Changing a minibinder against a cyanobacterial chagasin domain protein

The target is the proteinase inhibitor I42 chagasin domain-containing protein from Cyanophyceae.

Target sequence: MSEVTLSQLNNGQVVTLKRGQILILSLEENSTTGYRWSKPTLNTQVLQLKTDELKLANNAGIGSGGQRVFTFQANNLGQVKLQLKNFREWTGEQSTIESFEVTVLVI

Starting minibinder: QEEEEEYDDVSVDEVIQILEQVAETITEQIFLQAYESIMEEVNFSPSARRRLRRARRRLLRRMRRRRRRRRRRQ

Modelled complex:
Amino acid sequence: MSEVTLSQLNNGQVVTLKRGQILILSLEENSTTGYRWSKPTLNTQVLQLKTDELKLANNAGIGSGGQRVFTFQANNLGQVKLQLKNFREWTGEQSTIESFEVTVLVI
Amino acid sequence: QEEEEEYDDVSVDEVIQILEQVAETITEQIFLQAYESIMEEVNFSPSARRRLRRARRRLLRRMRRRRRRRRRRQ
């Protein structure tokens, strides 16, 4: 089972997966400032979120952050737009400082 | 039989359905990226490639015609 890894560099791109592949999305996040990547809203029939983990940086100074790592499984034929926003959780989406999107095709 | 398949076992009809959905919802540039991404990922037979090229041309014409109609009506 092969894996495909994406980062912020893939913002706005189209990615094709075969059924059974795993998609790994790693995004920079500085959660000590209250900003957090939202969980994506998706069609779970096509692409299913499996894990959501924060991997912290070795340097834990003020303003230090890490990588928010999502894994997804490609389950069924279809198209999904994977969209996430980085915003302060208590303020809501109006505080978004960064957005990520990619079009995922599962074949 | 452990021979490498010359071609992947992917339904051309289903791929065309996905391309139709993309053509309805996304820009021409993203549609072309979707087409290229699929063609790179799947090793289609020559006849399947011909079908997909025809579908690409048909869908591009439809997208461009739809865009022209919107501009005229505005």
């Amino acid at each position: 089972m092969s894996e495909v890894t994406l980062s912020q560099l893939n913002n706005g791109q189209v990615v094709t997966l075969k059924r059974g592949q795993i998609l790994i999305l790693s995004l920079e996040e500085n959660s000590t400032t209250g900003y957090r990547w939202s969980k994506p809203t998706l069609n779970t029939q096509v692409l299913q979120l499996k894990t959501d983990e924060l991997k912290l940086a070795n340097n834990a100074g003020i303003g230090s952050g890490g990588q928010r790592v999502f894994t997804f499984q490609a389950n069924n034929l279809g198209q999904v737009k994977l969209q996430l926003k980085n915003f302060r959780e208590w303020t809501g989406e109006q505080s978004t400082i960064e957005s990520f999107e990619v079009t995922v095709l599962v074949i | 039989q452990e021979e490498e398949e010359e071609y992947d076992d992917v339904s051309v009809d289903e791929v065309i359905q996905i391309l139709e959905q993309v053509a309805e919802t996304i820009t021409e540039q993203i549609f072309l990226q979707a087409y290229e991404s699929i063609m790179e990922e799947v090793n289609f037979s020559p006849s399947a490639r011909r079908r997909l090229r025809r579908a690409r041309r048909r869908l591009l014409r439809r997208m461009r015609r739809r865009r022209r109609r919107r501009r005229r009506r505005q």

All structures and outcomes here come from comparing computed predictions, and none is measured.

The first mutant is A34→L, in helix 2 of the binder, where the alanine only grazes target V14 and L105. A34→L on the binder: predicted binding sharply down vs. the running best, which is the starting design. The mutant cannot be placed reliably on the target, so there are no new contacts to read. A likely reason is that the helix lies too close to the target's strands here to fit a leucine.

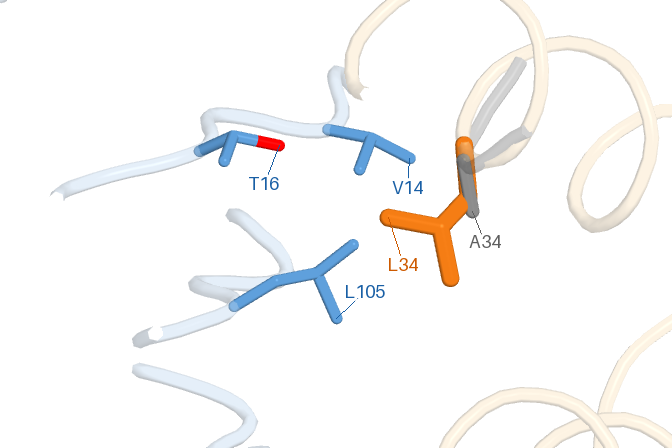
A34→L laid onto the earlier design's pose, with the old side chain gray, the new one orange, and target V14, T16 and L105 blue. Each close-up shows one of several predicted models, with close polar atoms joined by dashes; the description keeps to bonds found in a majority of the models.

E14→R changes a helix 1 glutamate that rests against target L77. The predicted verdict: a badly impaired binder. No dependable binding mode emerges. The target has K18 and R19 in this area, so swapping a negative charge for a positive one plausibly brings repulsion.

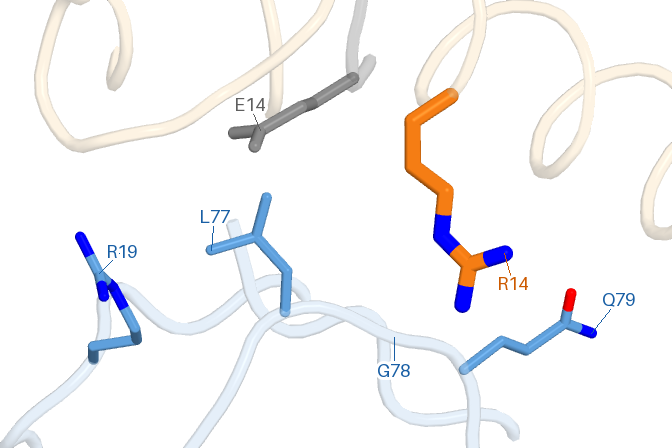
E14→R with target R19, L77, G78 and Q79.

E41→D shortens a helix 2 side chain that lies against target T16 and K18. This variant is predicted to be a weaker binder than the running best, and its placement is uncertain. The charge is unchanged, so the cost may come from holding the carboxylate closer to the backbone, where it could fit the target less well.

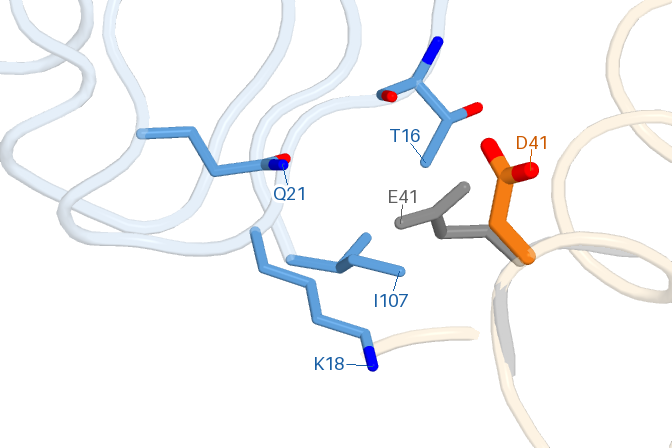
E41→D laid onto the earlier design's pose, with target T16, K18, Q21 and I107.

E14→R + V22→G changes two helix 1 residues: E14 leans on target L77, and V22 has a backbone hydrogen bond to target Q79. What the pair does, basically, is greatly reduce predicted binding, leaving no trustworthy pose. E14→R is already very costly alone, so we cannot tell what the glycine adds, although glycine generally loosens helices.

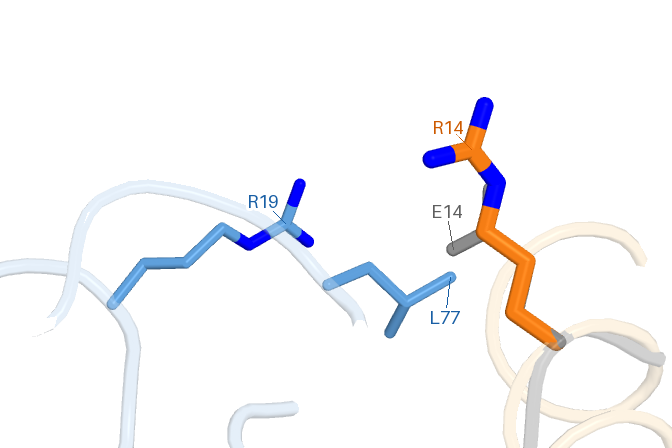
The E14→R change of this pair laid onto the earlier design's pose, with target R19 and L77.

A34→I puts a beta-branched side chain where alanine lightly touches target V14 and L105. Predicted binding is far down vs. the running best, and the complex is poorly defined. Leucine and isoleucine differ in shape but fare alike, which suggests a shortage of room.

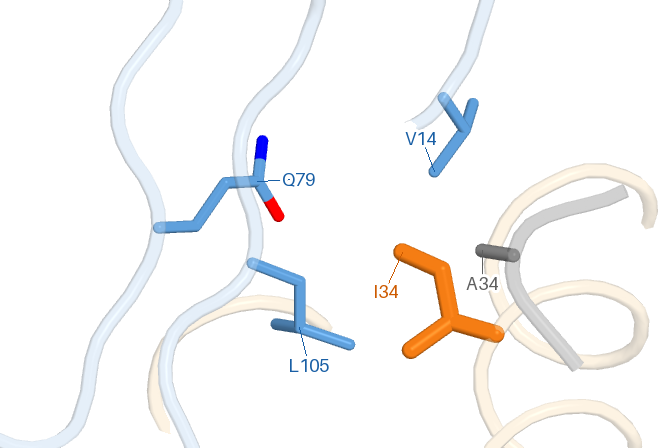
A34→I with target V14, Q79 and L105.

E41→G removes the side chain that lies along target T16 and K18. The computed verdict: a roughly equivalent binder, so the running best keeps E41. The glycine makes only faint contact with K18. The glutamate's contacts therefore seem dispensable, and the earlier aspartate probably introduces a problem of its own, beyond simply losing reach.

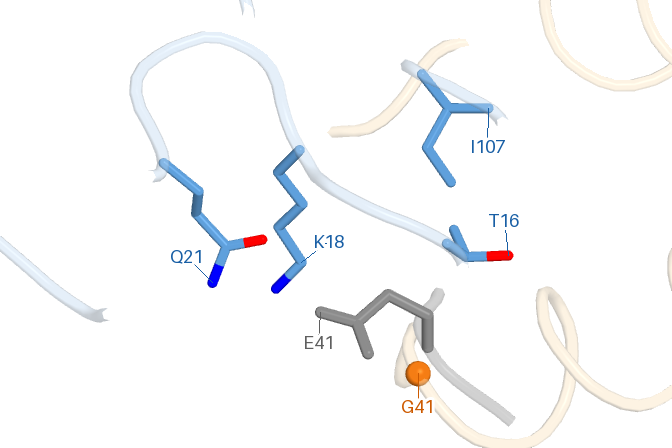
E41→G with target T16, K18, Q21 and I107.

E14→L + Q21→D alters binder helix 1, where E14 sits against target L77 and Q21 just brushes target Q79. This variant is expected to bind more weakly than the running best. Its pose is too uncertain to interpret. Net charge is preserved, which hints that where the acid sits matters, but the two changes cannot be separated here.

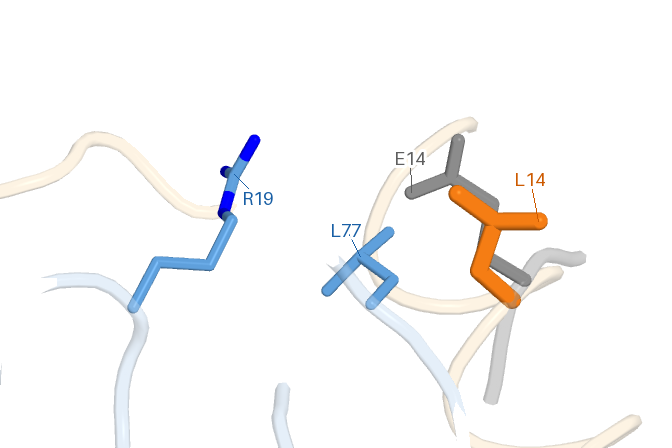
The E14→L change of this pair, with target R19 and L77.

I38→V trims one carbon from a helix 2 residue that presses on target L105. What it does is boost predicted binding, and V38 is carried forward in the new running best. The valine lightly touches target T16, L105 and I107, while binder A34 now settles against target V14. The smaller side chain may let helix 2 sit closer to the strands while staying hydrophobic.

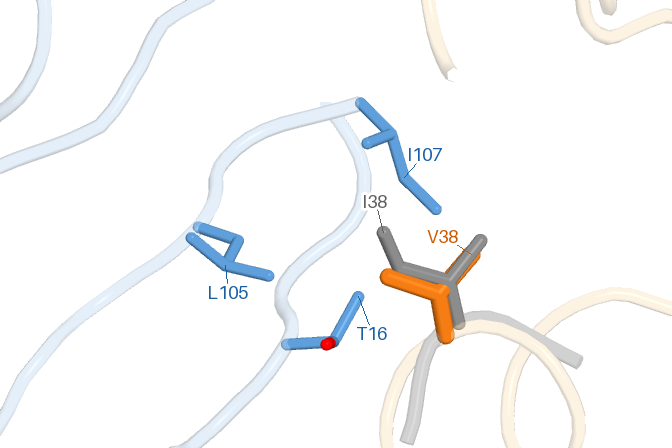
I38→V with target T16, L105 and I107.

E14→F puts an aromatic ring in place of the glutamate beside target L77. Predicted binding is down vs. the running best. The phenylalanine still lies against L77, and binder I18 even gains contact with target L105, so the contacts alone do not explain the drop. Losing the negative charge near target R19 is one possibility.

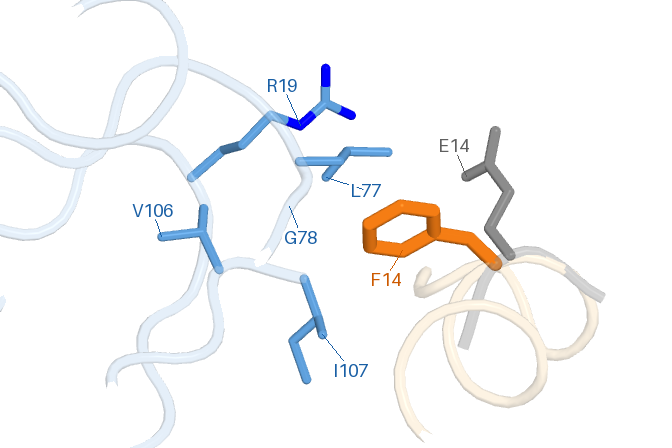
E14→F with target R19, L77, G78, V106 and I107.

Q33→W enlarges a helix 2 residue that rests on target V14. The predicted verdict: an impaired binder compared with the running best. No reliable arrangement of the two chains results. Although V14 is a hydrophobic partner, the broad, rigid indole may be hard to fit against it.

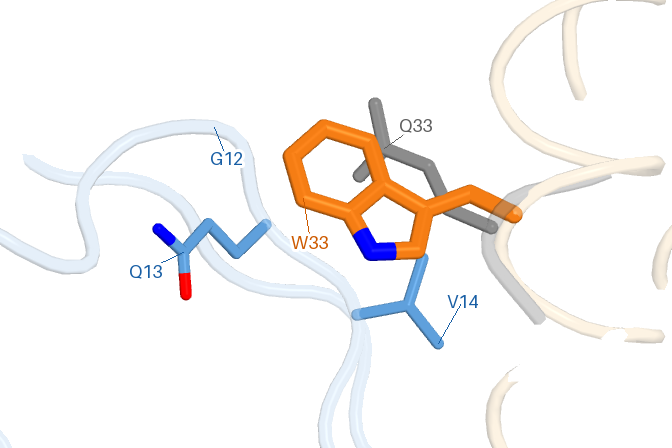
Q33→W with target G12, Q13 and V14.

V15→F + V38→E changes both helices. Binder V15, in helix 1, grazes target I107, and V38 is in light contact with target T16, L105 and I107. This variant is modelled as a far weaker binder than the running best, with no clear pose. The ring could crowd I107, or the glutamate could be burying a charge against nonpolar side chains; either or both may be responsible.

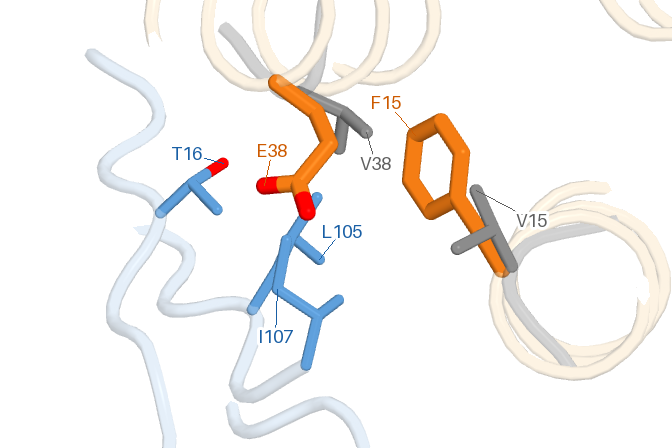
V15→F + V38→E laid onto the earlier design's pose, with target T16, L105 and I107.

Q33→I replaces the glutamine over target V14 with a branched hydrophobic residue. Basically, it cuts predicted binding severely, and the binder's position becomes unreliable. Taken with the tryptophan, this suggests that hydrophobicity is not enough at position 33, and that a slim, flexible side chain fits better.

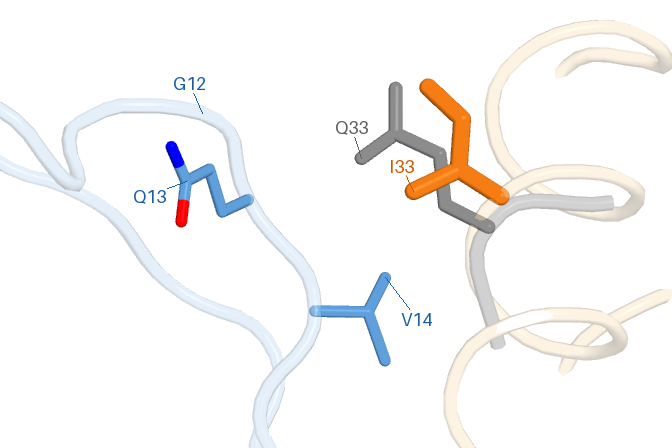
Q33→I with target G12, Q13 and V14.

I18→V shortens a helix 1 residue that sits against target L77 and G78. Predicted binding is up vs. the running best, so V18 joins V38. The valine keeps both contacts and also meets target L105 and I107. Elsewhere, binder A34 loses its packing with target V14, as does binder V42 with I107. A smaller residue reaching more of the target suggests that the binder shifts to seat helix 1 more snugly.

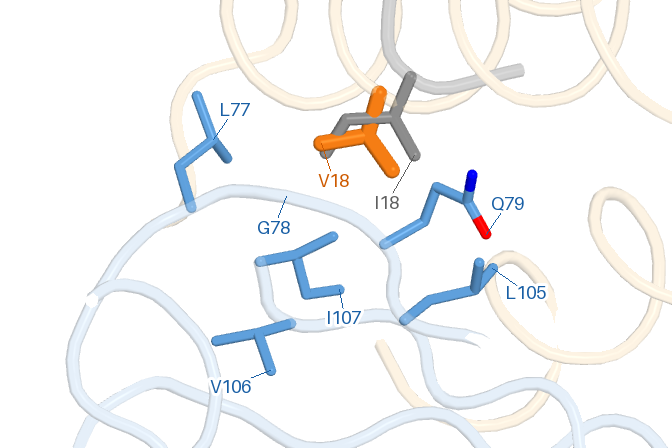
I18→V with target L77, G78, Q79, L105, V106 and I107.

A34→N introduces a polar amide where the alanine now nestles against target L105. The computed verdict: a severely impaired binder. There is no credible pose to inspect. Asparagine is larger than alanine, like both earlier replacements, so crowding is the simplest common explanation, perhaps worsened here by a polar group on a nonpolar surface.

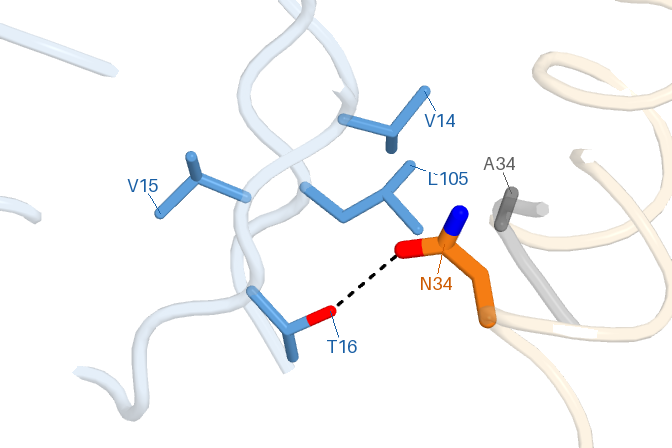
A34→N with target V14, V15, T16 and L105.

I30→T changes a helix 2 residue that only skims target V14 and T103. This variant is predicted to be little different from the running best in binding, and I30 stays. Threonine makes the same faint contacts. The position probably lies at the rim of the interface, where a smaller, more polar residue matters little.

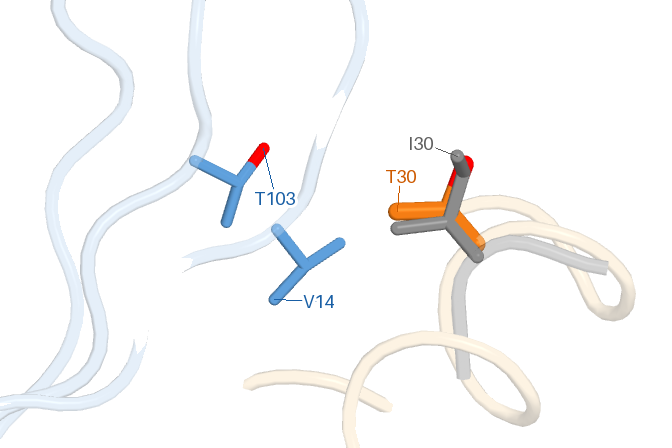
I30→T with target V14 and T103.

E14→L now comes alone, on a running best in which E14 forms a salt bridge with target R19 as well as touching L77. What it does is reduce predicted binding by a wide margin, with the pose left in doubt. Leucine could in principle pack with L77, but it cannot pair with an arginine. A need for the negative charge would also fit the arginine and phenylalanine results.

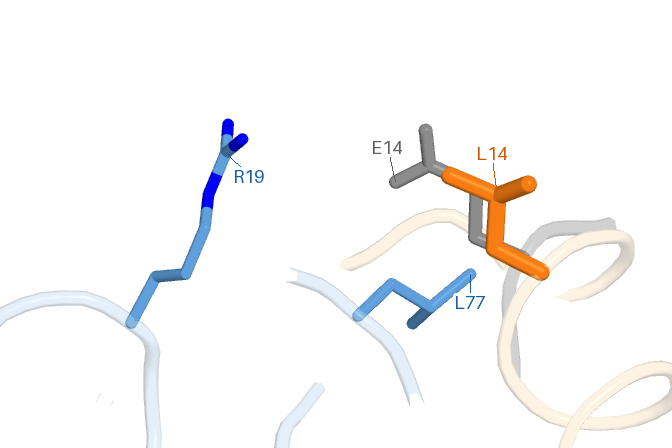
E14→L with target R19 and L77.

Q21→S + Q33→M changes one residue in each helix. Binder Q21 brushes target G78 and Q79, and Q33 rests on target V14. Predicted binding is up vs. the running best, and both changes are carried forward. S21 hydrogen bonds to Q79, including through the backbone, while M33 lies across target Q13 and V14. Serine may suit a close approach to Q79, and methionine is unbranched and flexible like glutamine but less polar. Neither is tested alone, so the gain belongs to the pair.

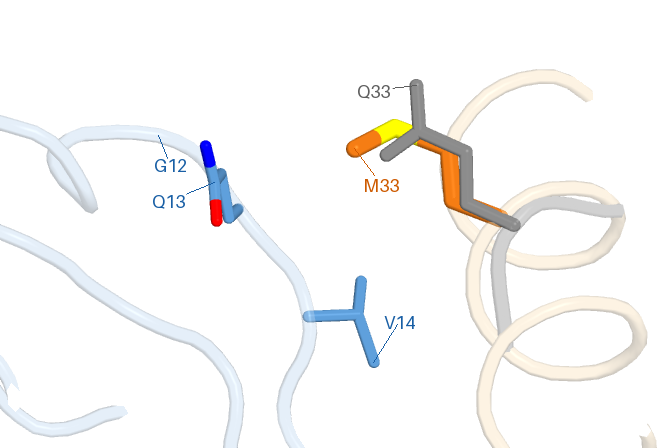
The Q33→M change of this pair, with target G12, Q13 and V14.

E14→V + M33→I replaces the glutamate that pairs with target R19 and touches L77, along with the methionine covering target Q13 and V14. The predicted verdict: a greatly impaired binder, without a settled pose. The blame cannot be divided, but removing the acid at 14 and putting isoleucine at 33 are each unfavorable in earlier single mutants.

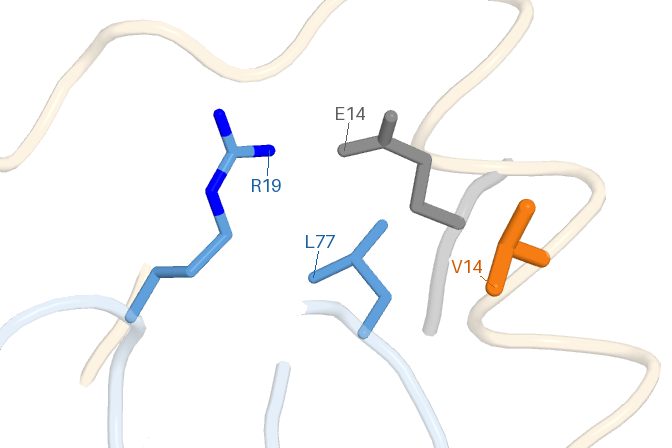
The E14→V change of this pair, with target R19 and L77.

I26→N sits in the binder loop between helices 1 and 2, where isoleucine has only glancing contact with target Q79 and T103. This variant is predicted to be a stronger binder than the running best, and it takes over. N26 forms a hydrogen bond to Q79. An amide probably suits this polar spot better than a hydrophobic side chain with little to lean on.

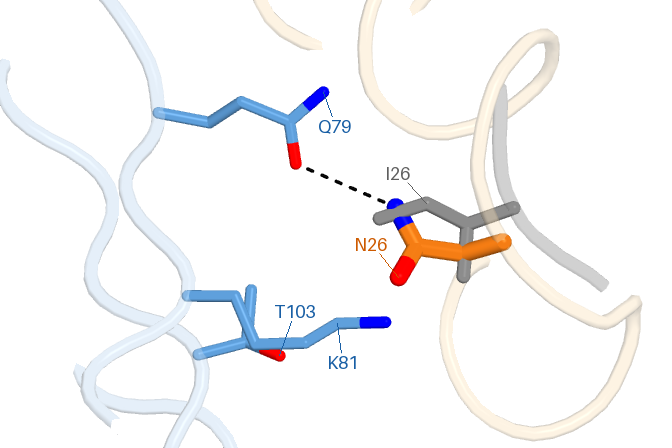
I26→N with target Q79, K81 and T103.

The overall best design carries I18→V + Q21→S + I26→N + Q33→M + I38→V, and its predicted binding is far better than that of the starting design.

Final sequence: QEEEEEYDDVSVDEVIQVLESVAETNTEQIFLMAYESVMEEVNFSPSARRRLRRARRRLLRRMRRRRRRRRRRQ

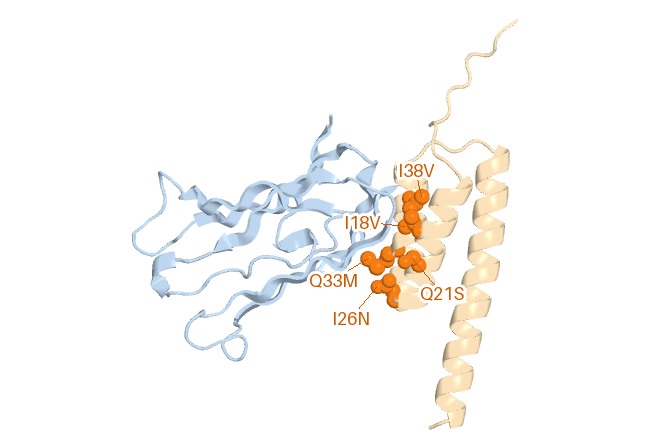
The whole final complex, with the target pale blue, the binder pale orange and the side chains that differ from the start as orange spheres.

For this target, the predictions favor compact hydrophobic side chains over the patch formed by target L77, G78, L105 and I107. In the confidently modelled final complex, binder V18 covers L77, G78 and L105, and V15 meets I107. Valine does better than isoleucine at both 18 and 38, and alanine at 34 does far better than leucine, isoleucine or asparagine. At binder position 33, over target V14, the preference appears to be for a long, unbranched side chain such as methionine or glutamine.

Around that patch, the predictions favor specific polar partners. Binder E14 pairs with target R19, and every mutant that replaces it fares worse. Target Q79 is surrounded by hydrogen bonds from the small polar binder residues S21, T25 and N26, with V22 alongside. Binder D8 forms a salt bridge with target K18, and binder S37 hydrogen bonds to target T16, though no mutant tests either. There is some freedom at binder position 30, which tolerates threonine, and at 41, which tolerates glycine.

Going by the predictions, avoid losing or reversing the binder's charge at 14, enlarging 34, putting tryptophan or isoleucine at 33, using aspartate at 41, and combining phenylalanine at 15 with glutamate at 38.